The target was a scavenger receptor cysteine-rich (SRCR) domain of human SCART1, and the binder was a nanobody.

Target sequence: FRMVNGSSSCEGRVEFQVQGSWAPLCATHWDIADATVLCHQLNCGNAVAAPGGGHFGDGDAAIWPDAFHCEGTESYLWNCPVSTLGAPACAPGNTASAVCS

Starting nanobody: QVQLQESGGGLVQAGGSLRLSCAASGNISSNYLGGWYRQAPGKEREFVASISSGGSTYYADSVKGRFTISRDNAKNTVYLQMNSLKPEDTAVYYCAVLQLDEDDYYDFKRYWGQGTQVTVSS

In silico complex, binder last:
């Protein structure tokens, strides 16, 4: 996981790499609990926002359909359950973001 | 590479039970996430249940309270216990695995099984 296109390495568009391809996560199921786990995992403190709708841009890659269902206390996003065919098809540009503090 | 083999499907009466197994072989890590999906004729594949590497579970609303996902890490096997089966549960059930690549700590690999048929008669 990484955050890109923010003012620091502790904010930006959330990207996930599968089979060597980096792409954004869909914002449909992305919430503050998921962003909190990401912020902790990246040593960026707590999440203050989990903006959707391409707040930090939508990039050029197709959006991953993976949805993470964190409670917010997990050490890593992959400690959370994941649905790989989760929400209905993600609208173009509806990319997940995080702002950590 | 990881290969997934589903088993345990078949024909069952409504109200009955089945237990599906998904055995992972090949270069499987201990940190994989397992999931079950299903596809009925003429429908899109849908999520059923998932289990994290630490054992946390998540279920589709349509199966909560009836289905239980579990895993045996010693056997690299994910199970789906299906109770109180209904005719609308009839589908091909697919296993999926998502795991962290050992050679690239930021890369994941996603694998799918071939599917096993579950048919629930009224």

The site combined a strand region around target Phe16, Gln17 and Val18, a short helix carrying Trp78 and Asn79, and the loop from Cys80 to Leu85, with Asp66 and His69 also in reach. Numbering is sequential along each chain, not by an antibody scheme. All structures and binding outcomes here were predicted, and none was checked by experiment. The starting nanobody served as the first working design.

## Variant 1

The binder changes were Ser52→Thr and Tyr58→Lys in CDR2, and Phe108→Leu in CDR3. Ser52 had hydrogen-bonded to the backbone of target Asn79, and Tyr58 had rested against His69 and Pro81. Phe108 had contacted Phe1, Phe16 and Trp78 while pairing its backbone with Gln17 and Gln19.

Predicted binding was sharply reduced, and no reliable complex emerged. Removing two aromatic rings probably cost hydrophobic contact, though the three effects could not be separated.

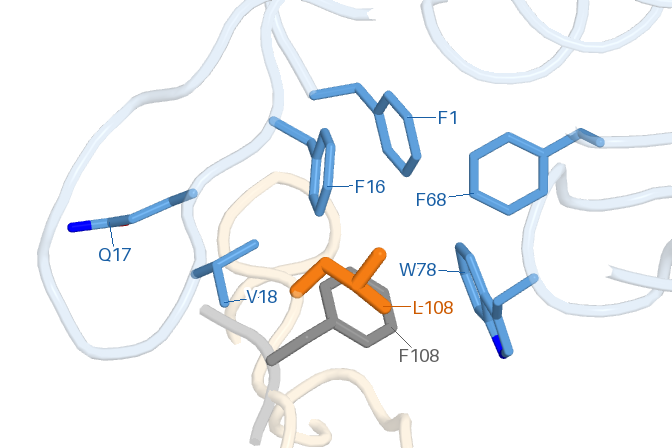
Phe108→Leu near target Phe1, Phe16 and Trp78, with the old side chain gray, the new one orange and target residues blue. Here and below, any dashes link polar atoms that lie close in one sampled model; the text counts only contacts that most of the models share.

## Variant 2

This variant combined Ser56→Lys, Asp104→His and Phe108→His. Ser56 had lain against target Pro81, Asp104 had only grazed Gln17, and Phe108 had occupied the aromatic patch of Phe1, Phe16 and Trp78.

By the model, it was less likely to bind, and its placement was uncertain. Histidine is smaller and more polar than phenylalanine, so it may have suited that patch poorly.

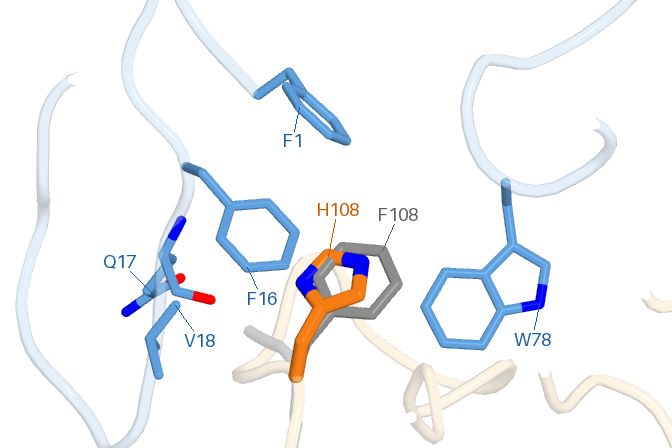
Phe108→His beside target Phe1, Phe16 and Trp78.

## Variant 3

Leu33→His in CDR1 came with Ser52→Gln and Ser56→Thr. Leu33 had touched target Trp78, Pro81 and Val82, while both serines had bordered Pro81.

The set was predicted to be strongly deleterious, leaving no trustworthy pose. A polar ring on a nonpolar surface, or a long glutamine where serine had fitted closely, could have been responsible.

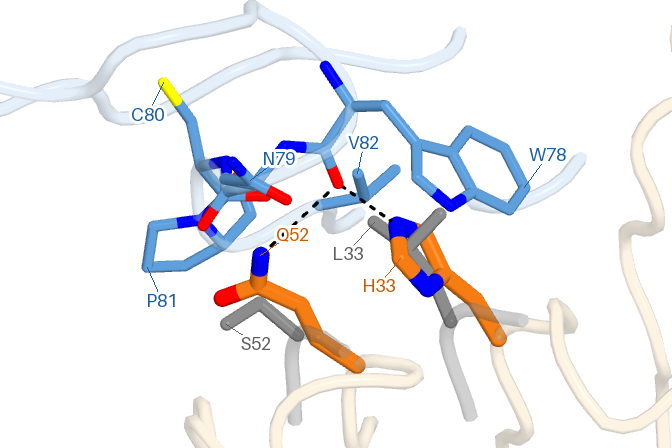
Ser52→Gln and Leu33→His along target Trp78 to Val82.

## Variant 4

The changes were Leu33→Ile, Ser56→Gly and Thr57→Leu. Leu33 had covered target Trp78, Pro81 and Val82, Ser56 had contacted Pro81, and Thr57 had scarcely reached it.

Predicted binding improved, and this became the working design. Ile33 kept Trp78 and Val82, while Gly56 and Leu57 only brushed the target. Binder Ser53 gained a hydrogen bond to Asn79 and Tyr58 reached Val82, although Ser52 lost some packing. A small resettling of CDR2 may have helped.

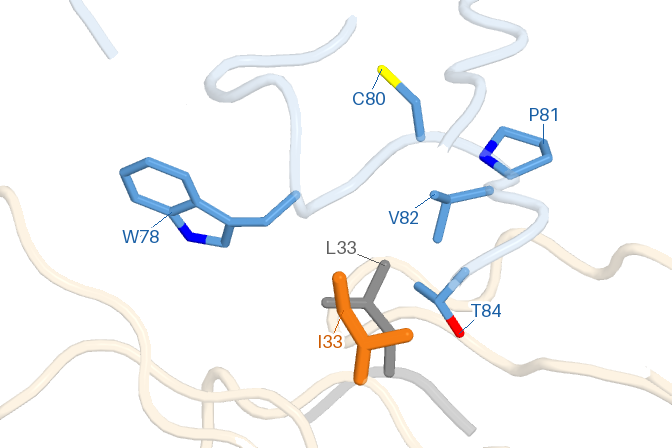
Leu33→Ile facing target Trp78, Pro81 and Val82.

## Variant 5

Ser50→Tyr was paired with Phe108→Leu. Ser50 had hydrogen-bonded to the backbone of target Val82, and Phe108 had nestled among Phe1, Phe16, Val18 and Trp78.

This variant was far less likely to bind, by the model, which could not place it with confidence. Tyrosine may have been too bulky so near the target backbone, and leucine too small for the aromatic patch.

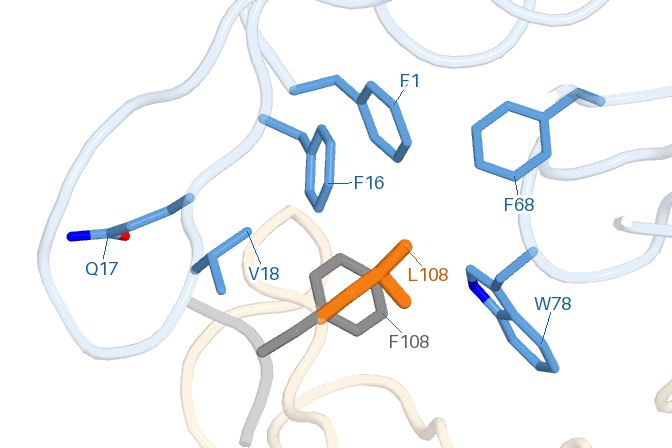
Phe108→Leu among target Phe1, Phe16, Val18 and Trp78.

## Variant 6

Gly56→Ser restored the serine, alongside Tyr106→Glu and Lys109→Tyr in CDR3. Gly56 had skimmed target Asn79 to Pro81, Tyr106 had leaned on Trp22, and Lys109 on Gln19.

Together the changes were predicted to be beneficial, and all were carried forward. Glu106 and Tyr109 kept their predecessors' partners. Binder Ser56, Ile33 and Ser50 all packed against Pro81, and framework Arg45 met Leu85, though the Ser53 hydrogen bond disappeared. Closer enclosure of the proline was a plausible reason.

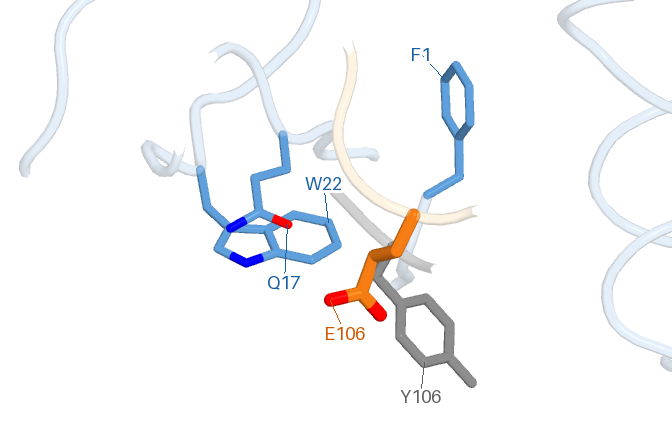
Tyr106→Glu near target Gln17 and Trp22.

## Variant 7

Ser50→Thr accompanied Phe108→Leu. Ser50 had touched target Pro81 and bonded to the Val82 backbone. Phe108 had contacted Phe1, Phe16 and Trp78, with backbone bonds to Gln17 and Gln19.

The model showed a large reduction in predicted binding. Thr50 preserved the serine's contacts. Leu108 reached Trp64 but lost Phe1 and the Gln19 backbone bond, and binder Glu106 left Trp22. This suggested that the phenylalanine ring helped seat CDR3, although the leucine was never tested alone.

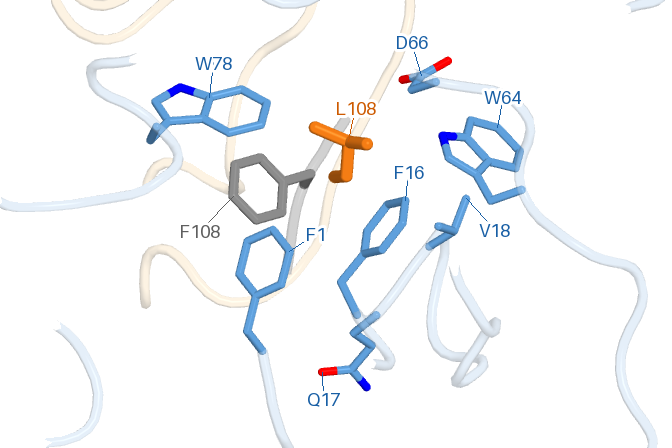
Phe108→Leu with target Phe1, Phe16, Trp64 and Trp78.

## Variant 8

This variant carried Ile33→Asp, Tyr105→Asp and Glu106→Tyr. Ile33 had spanned target Trp78, Pro81 and Val82, Tyr105 had lightly touched Trp78, and Glu106 had contacted Trp22.

Predicted binding was reduced. Asp33 hydrogen-bonded to the Val82 backbone but gave up Trp78, as did Asp105, and Tyr106 missed Trp22. Binder Tyr37 and Arg45 also lost Leu85. The new bond probably did not repay placing a charge on a hydrophobic surface.

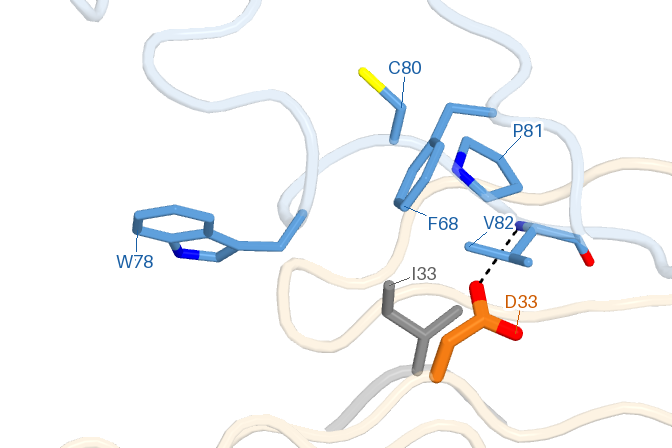
Ile33→Asp beside target Trp78, Pro81 and Val82.

## Variant 9

The changes were Ser53→Asp in CDR2 and Leu98→Phe in CDR3. Ser53 had been at the fringe of target Trp78 and Asn79, and Leu98 had rested on Val82.

The pair was predicted to be strongly deleterious. Asp53 nevertheless hydrogen-bonded to Asn79, and Phe98 added Phe16 and Phe68. Elsewhere, binder Tyr37 and Arg45 lost Leu85, and Glu106 lost Trp22. The larger ring may have shifted the binder, but the contacts did not clearly explain so large a drop.

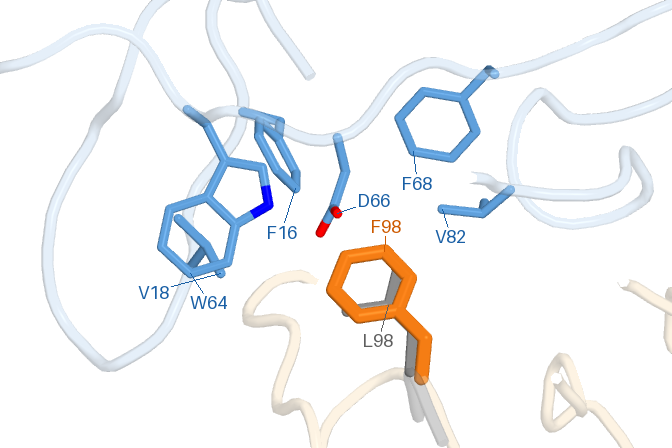
Leu98→Phe near target Phe16, Phe68 and Val82.

## Variant 10

Ser52→Asn, Leu57→Thr and Arg110→Asn were made together. Ser52 had fitted against target Asn79, Cys80 and Pro81, and Leu57 had grazed Pro81. Arg110 had contacted Val18 and Thr84 and formed a salt bridge with Asp66.

By the model, binding became much less likely. Asn52 bonded to the Asn79 and Cys80 backbones but lost the packing, and Thr57 stayed peripheral. Asn110 touched Trp64 and bonded through backbone to Gln19, yet had no charge for Asp66. Losing that salt bridge and loosening the fit around Pro81 were likely costs.

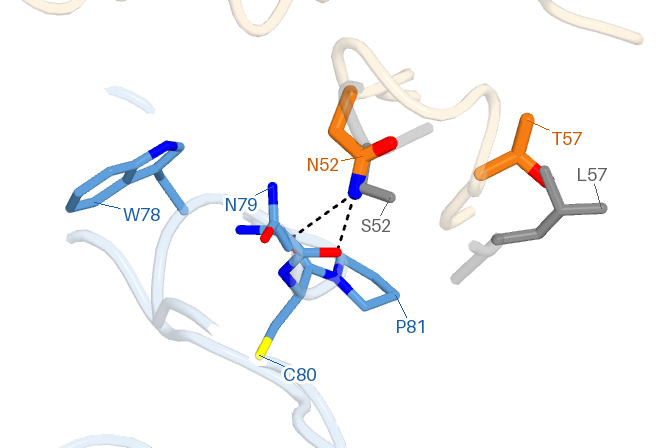
Ser52→Asn and Leu57→Thr near target Asn79, Cys80 and Pro81.

## Variant 11

Tyr58→Lys was combined with Leu98→Arg. The tyrosine had lain against target His69 and Pro81, and the leucine against Val82.

Predicted binding fell steeply, and no dependable arrangement was found. Both changes put flexible, charged side chains on largely nonpolar contacts, where shedding their water would probably be costly.

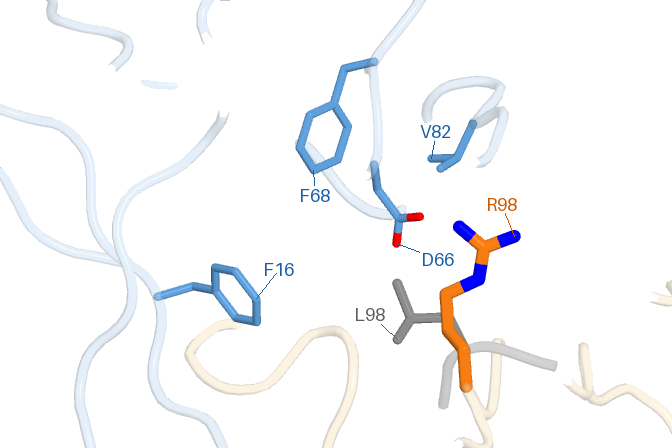
Leu98→Arg with target Phe16, Asp66, Phe68 and Val82.

## Variant 12

Both changes lay in CDR3: Leu98→Met and Glu106→Trp. Leu98 had touched target Val82, and Glu106 had touched Trp22.

The variant was less likely to bind, according to the model. Met98 kept Val82 and added Phe16, while Trp106 contacted Trp78 instead of Trp22. Giving up Trp22 may have mattered, but the contacts offered no firm explanation.

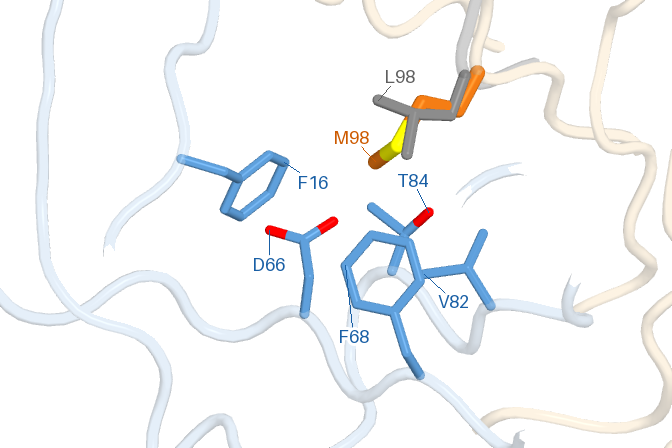
Leu98→Met near target Phe16, Phe68 and Val82.

## Variant 13

Ile33→Leu came with Ser50→Trp and Asp107→Tyr. Ile33 and Ser50 had both adjoined target Pro81 and Val82. Asp107 had contacted Gln17 and hydrogen-bonded to the backbone of Gln19 and Gly20.

These changes were predicted to be severely deleterious, and the pose was unreliable. Leucine had been accommodated in the starting design, so the other two were likelier causes. Tryptophan could have crowded the target loop, and tyrosine lacks the compact carboxylate suited to accepting backbone hydrogen bonds.

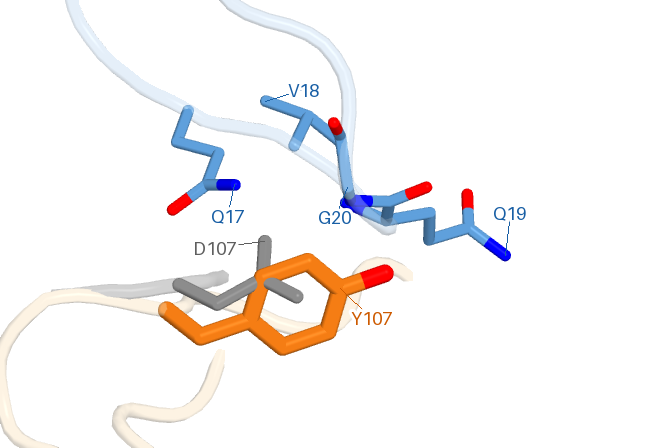
Asp107→Tyr near target Gln17, Gln19 and Gly20, with the variant laid onto the earlier design's pose.

## Variant 14

Ser56→Gly was paired with Leu100→Ile in CDR3. Ser56 had contacted target Pro81, and Leu100 had contacted Trp78.

The model rated this variant more likely to bind, and it became the working design. Gly56 made little contact, and Ile100 retained Trp78. Binder Leu98 gained Phe68 and Phe108 gained Val18, suggesting that CDR3 sat more snugly. Since improved variants had swapped position 56 in both directions, neither glycine nor serine was clearly preferred.

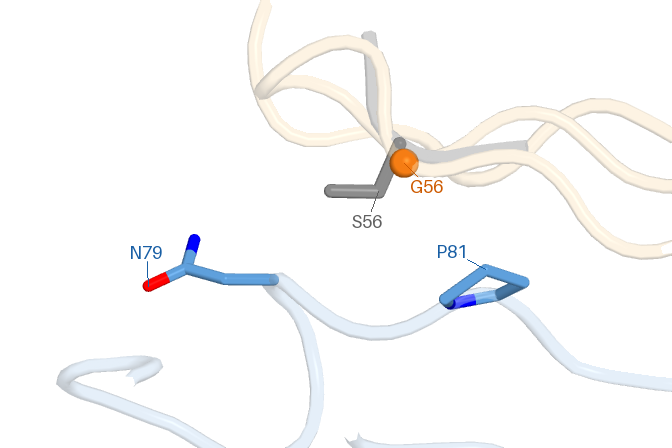
Ser56→Gly beside target Asn79 and Pro81.

## Variant 15

The changes were Ile33→Val, Tyr105→Asp and Glu106→Phe. Ile33 had bridged target Trp78, Pro81 and Val82, Tyr105 had rested on Trp78, and Glu106 on Trp22.

Predicted binding was greatly reduced. Val33 reached only Val82, Asp105 merely brushed Gln17, and Phe106 moved to Trp78. Binder Ser53 gained hydrogen bonds, but Tyr37 lost its bond to the Thr84 backbone. Thinner coverage of Trp78 and Pro81 probably contributed.

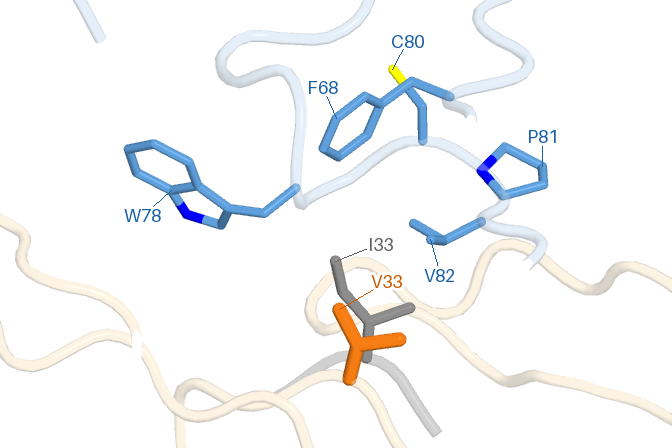
Ile33→Val facing target Trp78, Pro81 and Val82.

## Variant 16

This variant combined Ser50→Asn, Tyr58→Phe and Leu98→His. Ser50 had bonded to the target Val82 backbone, Tyr58 had contacted His69 and Pro81, and Leu98 had touched Phe68 and Val82.

It was far less likely to bind, by the model, and yielded no credible complex. Tyr58→Phe removed only a hydroxyl, so crowding by Asn50 or the polarity of His98 seemed likelier explanations.

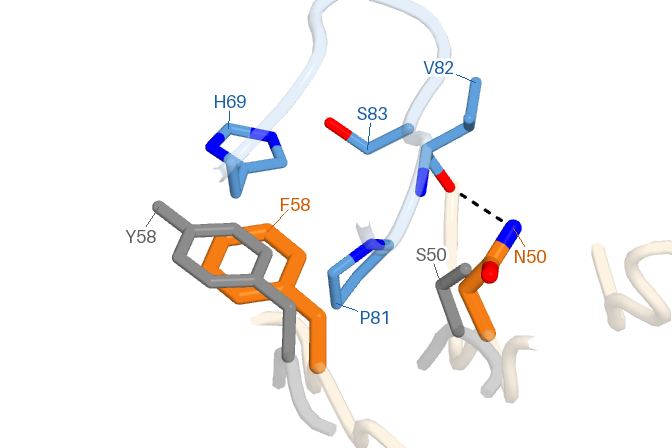
Tyr58→Phe and Ser50→Asn near target His69, Pro81 and Val82.

## The final design and the target's preferences

Variant 14 was the best overall, with a confidently modelled interface and predicted binding far better than at the start. It carried Leu33→Ile, Ser56→Gly, Thr57→Leu, Leu100→Ile, Tyr106→Glu and Lys109→Tyr.

Final nanobody: QVQLQESGGGLVQAGGSLRLSCAASGNISSNYIGGWYRQAPGKEREFVASISSGGGLYYADSVKGRFTISRDNAKNTVYLQMNSLKPEDTAVYYCAVLQIDEDDYEDFYRYWGQGTQVTVSS

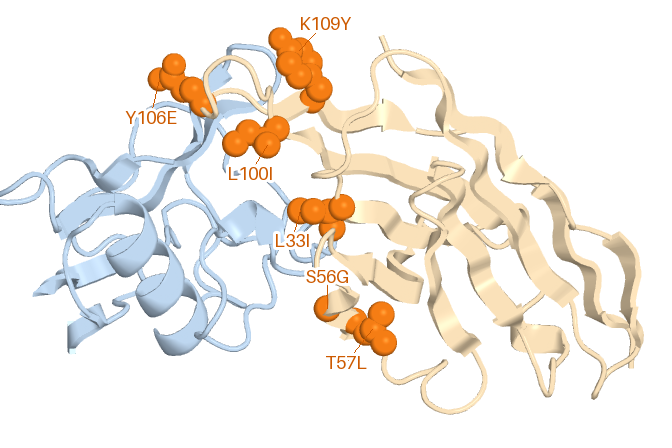
The whole final complex, with the target pale blue, the binder pale orange and side chains that differ from the start as orange spheres.

Because changes always came in groups, the preferences at single positions were inferences. The predictions favored a hydrophobic center: binder Phe108 against target Phe1, Phe16, Val18 and Trp78, medium aliphatic side chains at 33, 98 and 100, and Tyr105 on Trp78. Along the target's Asn79 to Val82 stretch, they favored small serines at binder 50 and 52 bonding to the backbone, Tyr58 against Pro81, and glycine or serine at 56.

At the edges, the favored designs kept binder Asp107 bonded to the Gln19 and Gly20 backbone, Arg110 paired with Asp66, and position 106 on Trp22. Framework Tyr37, Arg45, Phe47 and Trp112 covered target Ser83 to Leu85.

The predictions disfavored variants that enlarged binder 50 or 52, replaced Phe108, shortened 33, added bulk at 98, or put polar or charged groups at 33 or 98. New hydrogen bonds did not rescue variants that gave up existing packing.